# Fitting a minibinder to a monooxygenase's β-sheet

An arginine stands on a β-strand of this target, offering a positive charge at its tip and a long stem for other side chains to lean on. The target is an antibiotic biosynthesis monooxygenase from Pseudomonadota, possibly just one domain of it, and the binder is a 65-residue miniprotein. All structures and binding effects here are predicted by computer, and none is measured in a laboratory.

Target sequence: MYAVIFRAKLRHLDDEYGEMAAKLRALAFESYHCLDFTALTEGDNEIAISYWSSLEDIKRWRDDPLHAEAQKIGAQRWYEHYQVEVVEVARRYQSS

Starting binder: GEEEEVVIERPDGDLVIFHFERRDGDPRWTVYHKVRDKDTGKEELQDQMRLSERNARLLARRLRQ

In silico complex, binder last:
């Protein structure tokens, strides 16, 4: 199982941001087999973690035209900078 | 203070590290995002952020899933 960790430093959010974020979340689940999604915002920080069964689905999602457009708009308007990490989730079952 | 660390492996074998620190009496956590090179062991700081305890706990819980 894989996770995609999106982290951004926010510049300016407008009404279109919320609408695009909702569209992208629905699209990832409905068309690209996203398994789970968590997002948090605090101050100028946005962090989103999504879970996927395969790297192939992550690549398809990354290449989606709406997703690519949203990243372009984000770089121009919403984010000061952002970073995407793809990680392999090794099973974790020890509590701490 | 308190410290916690979550270590996750990238597909290329490098380690993604989230290091959480909180000083006694501070309601906020400082979270460092680092990458450790698998071959050299050198760490490079990517960013840091200040999070509430609630959001730091949520982040750590999701990263450990």
């Amino acid at each position: 199982m894989y996770a995609v960790i999106f982290r951004a430093k926010l510049r300016h959010l407008d009404d279109e941001y919320g609408e695009m974020a909702a569209k992208l979340r629905a699209l990832a689940f409905e068309s690209y087999h996203c398994l789970d999604f968590t997002a948090l915002t605090e101050g100028d920080n946005e962090i989103a973690i999504s879970y996927w069964s395969s790297l192939e689905d992550i690549k398809r999602w990354r290449d989606d035209p709406l997703h690519a457009e949203a990243q372009k708009i984000g770089a121009q308007r919403w984010y000061e900078h952002y970073q995407v990490e793809v990680v392999e989730v090794a099973r974790r079952y020890q509590s701490s | 203070g308190e410290e916690e660390e979550v270590v996750i492996e990238r597909p290329d074998g490098d380690l993604v590290i989230f290091h959480f620190e909180r000083r006694d009496g501070d309601p906020r956590w400082t979270v460092y995002h680092k990458v450790r090179d698998k071959d050299t062991g050198k760490e490079e700081l990517q960013d840091q952020m200040r999070l509430s305890e609630r959001n730091a706990r949520l982040l750590a819980r999701r990263l450990r899933q």

That arginine is target R7. Edits always name binder residues, and each candidate is made from, and compared with, the best design so far.

## Across the face of the sheet

Q: Binder M49, on the fourth strand, rests against target R7 and I47. What does M49P do?

A: The modelled interface deteriorates, and no reliable pose emerges. Proline lacks methionine's reach and has no backbone NH for strand pairing, so it may harm both the contact and the binder's own sheet.

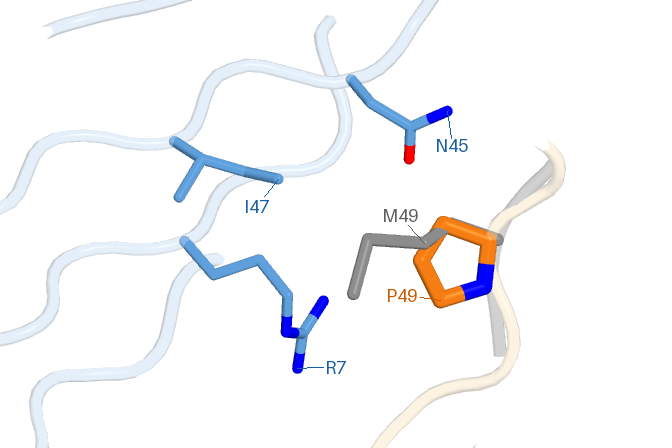
M49P is laid onto the earlier pose near target R7, N45 and I47, with the old side chain gray, the new one orange and target residues blue. Throughout, dashed lines are the polar contacts of just the one model drawn; only those that persist from model to model count as bonds in the text.

Q: L59, in the binder's helix, also touches target I47. How does L59E fare?

A: It is predicted to bind worse, and its placement is uncertain. A charged group probably gives up water here without finding a polar partner.

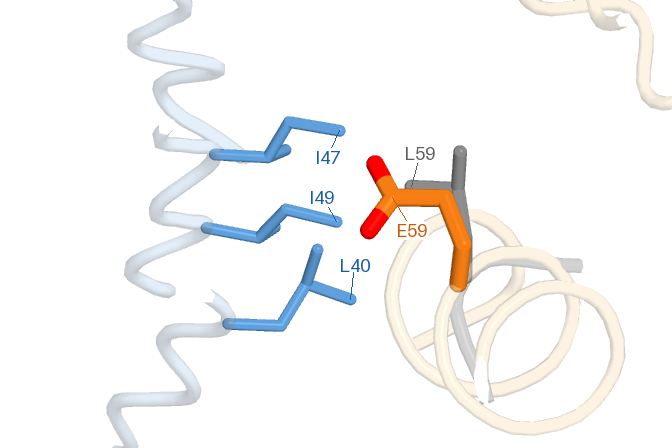
L59E is overlaid on the earlier pose beside target L40, I47 and I49.

Q: R10, on the binder's first strand, forms a salt bridge with target E85. What follows from R10Y?

A: The edit is predicted to diminish binding, leaving no trustworthy pose. Tyrosine is neutral, so losing the charge pair is a plausible cause.

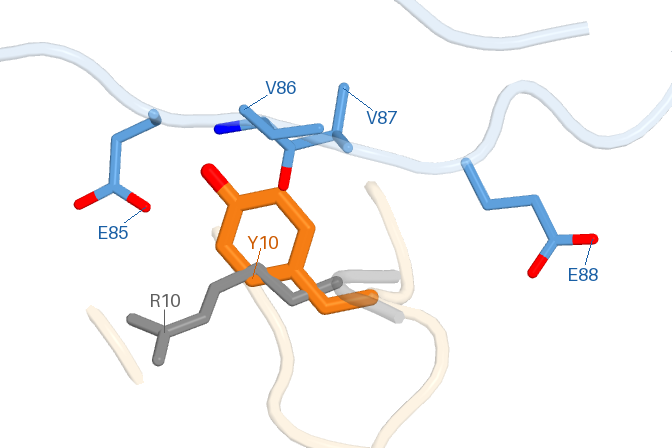
R10Y is set on the earlier pose by target E85, V86, V87 and E88.

Q: On the binder, fourth-strand Q46 only grazes target R7 and Q83, while helix residue N55 lies against target L40 and hydrogen-bonds to E42. What about Q46Y+N55Q?

A: This candidate is predicted to bind worse and has no dependable placement. The longer amide may overshoot E42, or the ring may crowd its neighbours, but the two effects cannot be separated.

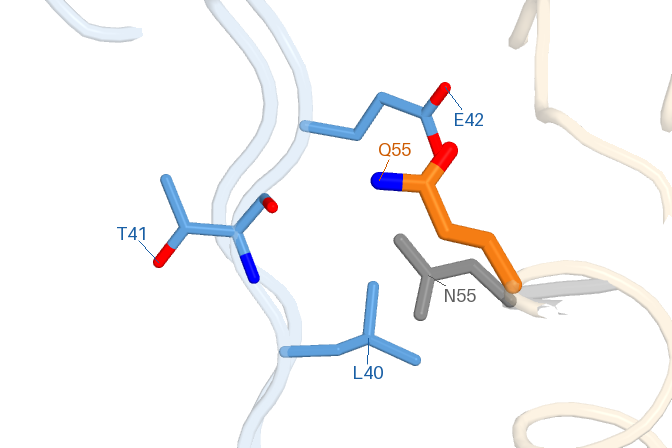
N55Q is overlaid on the earlier pose near target L40, T41 and E42.

Q: Binder F18, on the second strand, meets target I5, and binder L51, on the fourth, leans on target E42. What happens with F18L+L51A?

A: The modelled interface deteriorates, with the binder's position left unclear. Both side chains shrink, which could leave gaps, though neither edit can be blamed individually.

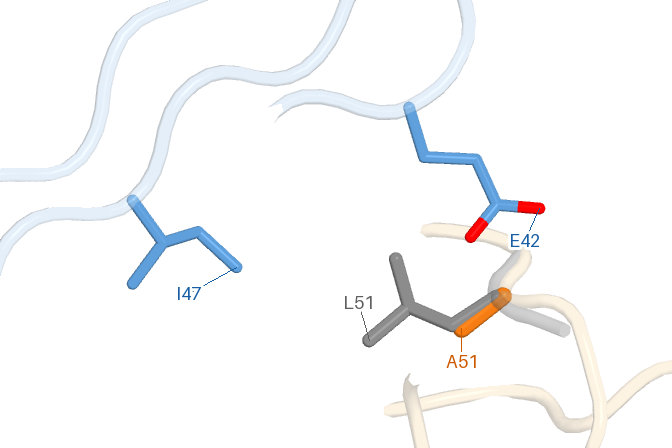
L51A is laid onto the earlier pose beside target E42 and I47.

## Around target V87 and E42

Q: I8, on the binder's first strand, sits against target V87. How does I8L compare?

A: It is predicted to bind far better and becomes the best design so far. L8 still touches V87, and binder P11 now reaches target L55. The contacts hardly explain so large a gain; moving the side chain's branch outward may let the strand seat more comfortably.

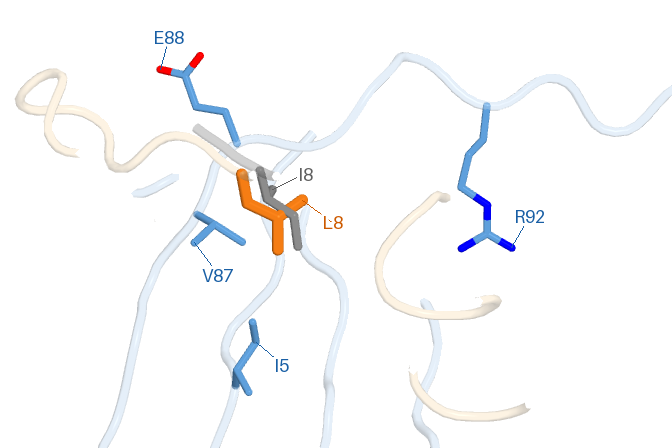
I8L is shown with target I5, V87, E88 and R92.

Q: Binder L51 rests on the side chain of target E42. What does L51V do on its own?

A: Binding is predicted to diminish. Valine still touches E42, but binder M49 loses its contact with target R7. Leucine's length and shape may help hold this strand in position.

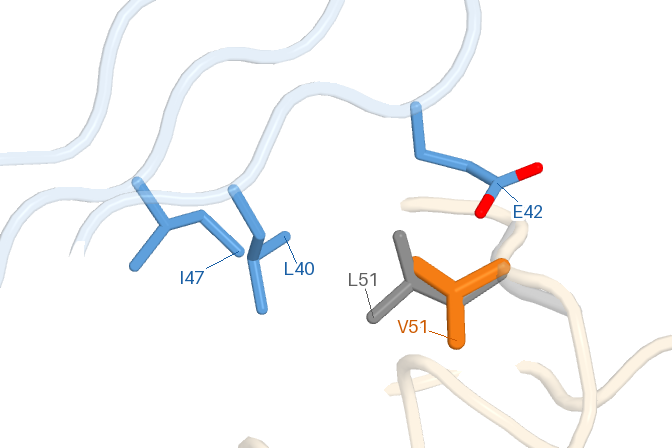
L51V appears beside target L40, E42 and I47.

Q: Binder R28, in a loop, has no lasting target contact. Binder R62, in the helix, forms a salt bridge with target D36, hydrogen-bonds to T38, lies against T38 and Y51, and bonds to Y51 through a backbone hydrogen bond. What comes of R28K+R62S?

A: The modelled interface improves, and both edits are carried forward. K28 makes a salt bridge with target E42, while S62 retains only the backbone bond to Y51. Binder D47 gains a salt bridge with target K9, although binder V16 leaves E85 and binder H33 loses its bond to Q83. The new charge pairs may outweigh the losses, but neither edit can take the credit alone.

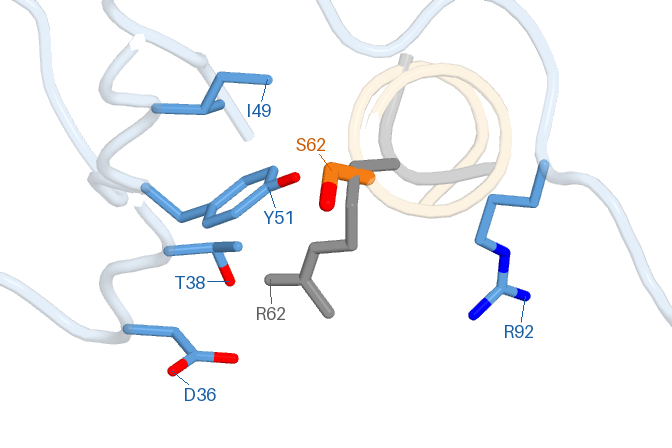
R62S is shown among target D36, T38, I49, Y51 and R92.

## Target R7, K9 and E42

Q: D47, on the binder's fourth strand, lies against target R7 and forms salt bridges with R7 and K9. What is the effect of D47S?

A: The candidate is predicted to bind far worse. Serine hydrogen-bonds to R7 but cannot replace the salt bridges. Binder N55 gains a bond to the backbone of target T41, yet binder Q46, Q48 and M49 lose contacts with target Q83, K9 and R7 respectively. The negative charge seems to anchor this whole stretch.

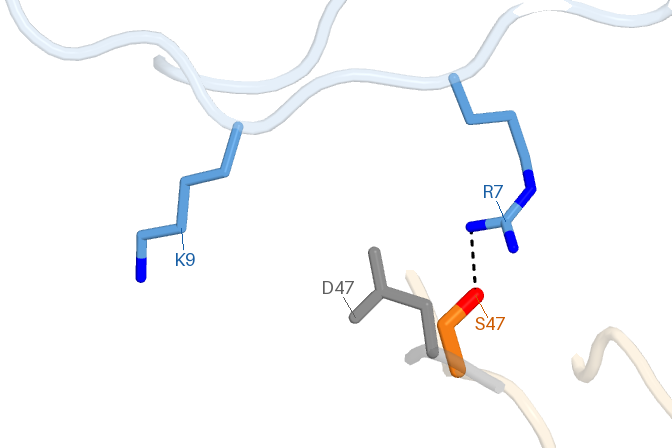
D47S is drawn with target R7 and K9.

Q: Binder L51 leans on target E42, an acidic residue. How does L51R turn out?

A: The modelled interface deteriorates sharply, and no credible pose remains. Opposite charge is evidently not enough, and binder K28 already pairs with E42. Together with the valine result, this suggests a space suited to leucine's size and shape.

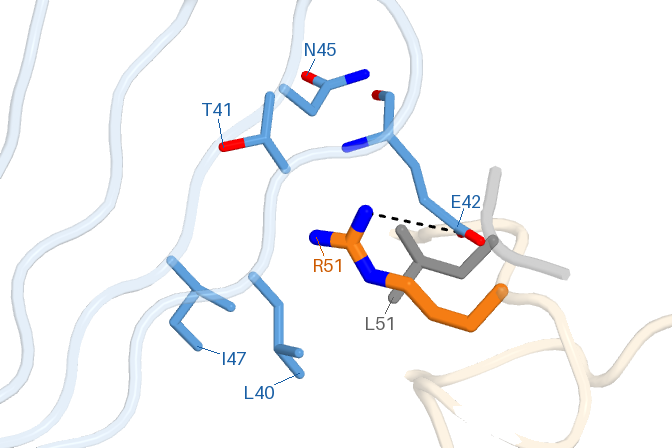
L51R is shown near target L40, T41, E42, N45 and I47.

Q: With binder D47 paired to target R7 and K9, and binder L51 against target E42, what does D47W+L51H do?

A: It is predicted to diminish binding greatly, and the complex cannot be placed reliably. Tryptophan removes the negative charge, while histidine puts a polar ring in leucine's place. Either could be responsible, as other edits at each position also fare poorly.

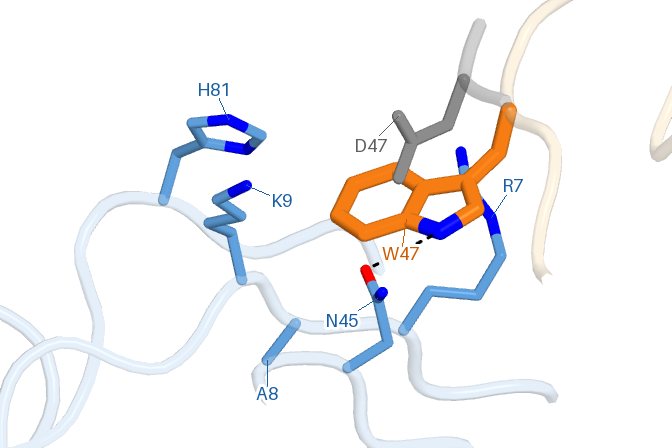
D47W appears with target R7, A8, K9, N45 and H81.

## The paired strands

Q: E9, on the binder's first strand, shares a backbone hydrogen bond with target E88, and their negative side chains lie close together. What does E9R change?

A: Predicted binding stays about the same, so E9 remains. R9 keeps the backbone bond and adds a salt bridge with E88. Binder V16 regains target E85, while binder H33 stops resting on E85 and binder Q48 loses its backbone bond to target K9. These shifts may cancel, or the backbone may simply matter more here than the charge.

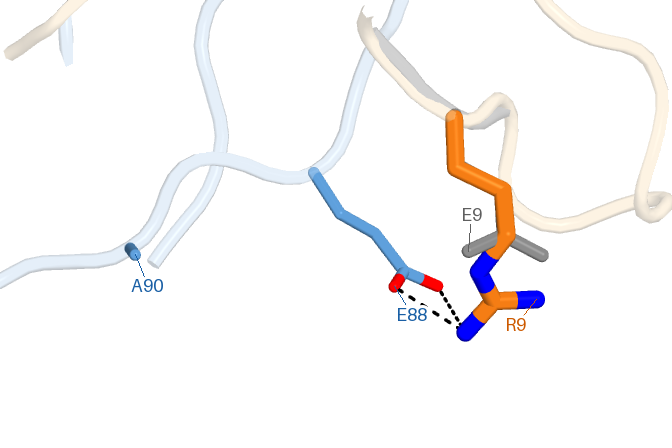
E9R is shown beside target E88 and A90.

Q: P11, in the loop after that binder strand, touches target L55 and V86. What happens with P11V?

A: This edit is predicted to boost binding and joins the best design so far. V11 nestles against target Y2 and V86 and makes a backbone-to-backbone hydrogen bond with V86. Binder R10 and V16 now rest on target E85, while binder H33 stops doing so. Valine has the backbone NH that proline lacks, which likely lets the strand pairing extend.

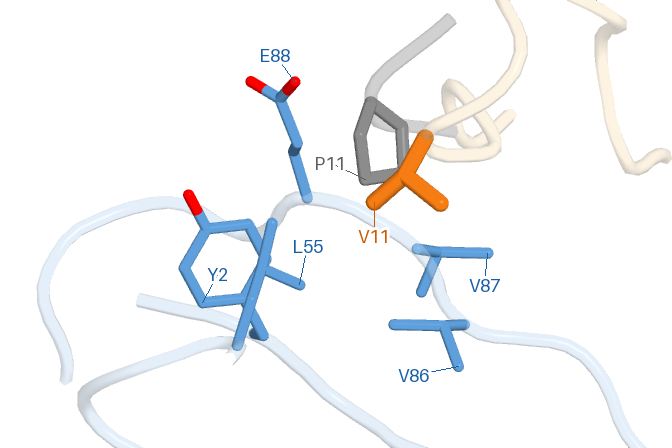
P11V is drawn among target Y2, L55, V86, V87 and E88.

## The binder's helix, its tail and the V87 patch

Q: R61, in the binder's helix, makes no persistent contact with the target. What does R61E do?

A: The modelled interface is essentially unchanged, and R61 stays. Glutamate finds no steady partner either, which probably explains why reversing the charge matters so little.

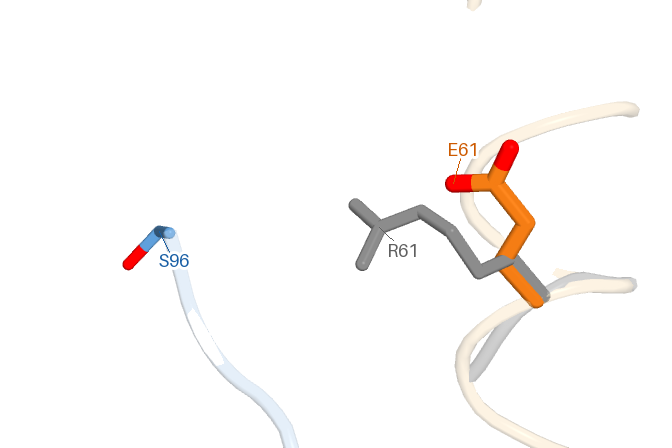
R61E is shown with target S96.

Q: Next along the binder's helix, S62 has a backbone hydrogen bond with target Y51. How does S62T compare?

A: It is predicted to bind about as well, and serine is retained. Threonine preserves the bond and also touches target T38 and I49, but that extra packing apparently adds little.

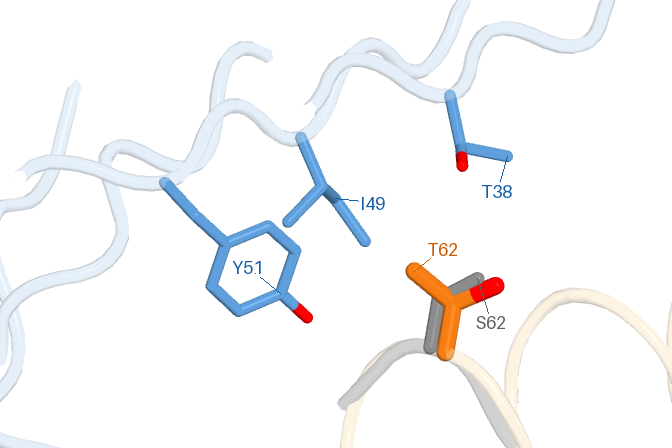
S62T appears beside target T38, I49 and Y51.

Q: Q65, at the binder's C-terminus, lies against target Y51 and R92. What results from Q65E?

A: The candidate is predicted to bind far worse. E65 only brushes R92, and the pose shifts. Binder E5 and V7 form backbone bonds with target S95 and Y93, while binder L8, E9 and R10 lose contacts with target V87, E88 and E85. A neutral amide may suit this spot better than an added charge, though the local contacts do not explain so wide a rearrangement.

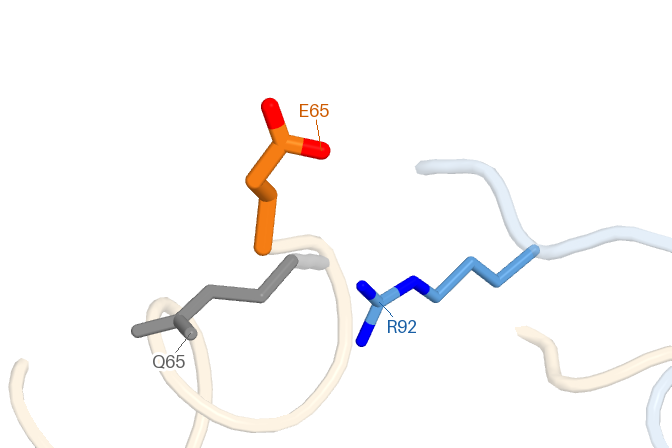
Q65E is shown near target R92, with the old binder laid onto the new pose.

Q: Binder L8 rests on target V87. What is the outcome of L8F?

A: The modelled interface deteriorates, so L8 stays. The ring reaches target I5 as well as V87, and binder R10, L59 and S62 gain packing. However, binder H33, Q46 and D47 no longer pack against target R7, Q83 and K9 respectively. The bulkier side chain may nudge the binder away from that polar patch.

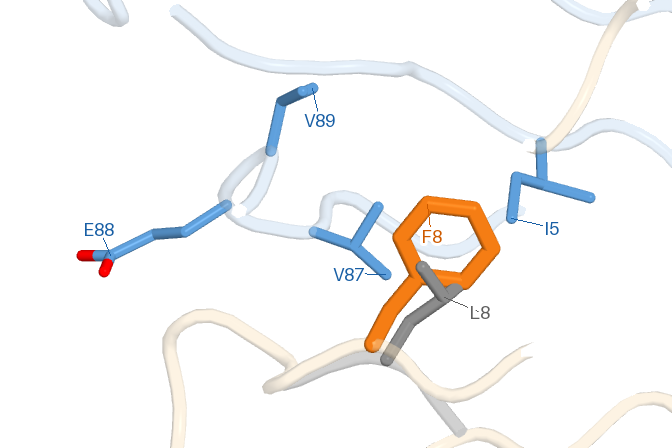
L8F is drawn with target I5, V87, E88 and V89.

## What this target wants

The best design overall carries I8L+P11V+R28K+R62S. It is predicted to bind far better than the starting binder, and its interface is modelled with confidence.

Final binder: GEEEEVVLERVDGDLVIFHFERRDGDPKWTVYHKVRDKDTGKEELQDQMRLSERNARLLARSLRQ

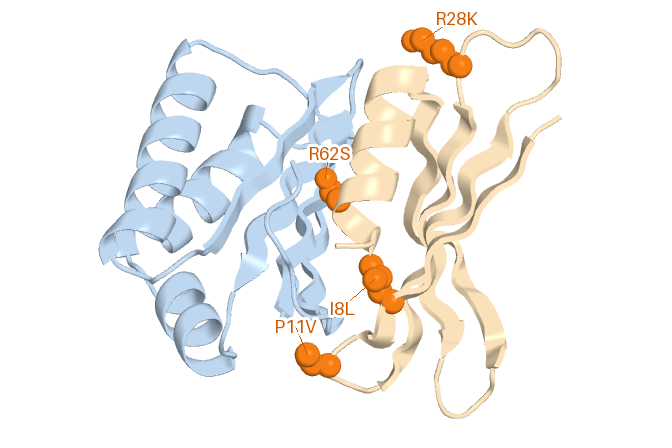
The whole final complex shows the target in pale blue and the binder in pale orange, with side chains that differ from the start as orange spheres.

The predictions favor a binder strand paired with the target's backbone at V86 and E88. Along it, binder position 8 prefers leucine to isoleucine or phenylalanine, position 10 prefers arginine to tyrosine opposite target E85, and position 11 prefers valine to proline.

On the sheet's face, they favor an acidic side chain at binder 47 for target R7 and K9, and nonpolar M49 and L59 against target I47. Near target E42, leucine is the best residue tried at binder 51. Binder K28, S52 and N55 supply polar partners for E42, and binder F18 and L63 cover target I5, though their individual worth is untested.

Charge reversal at binder 9 or 61 makes little predicted difference, and position 62 accepts serine or threonine. The predictions argue against proline at binder 49, glutamate at 59 or 65, a smaller or charged residue at 51, and loss of the negative charge at 47.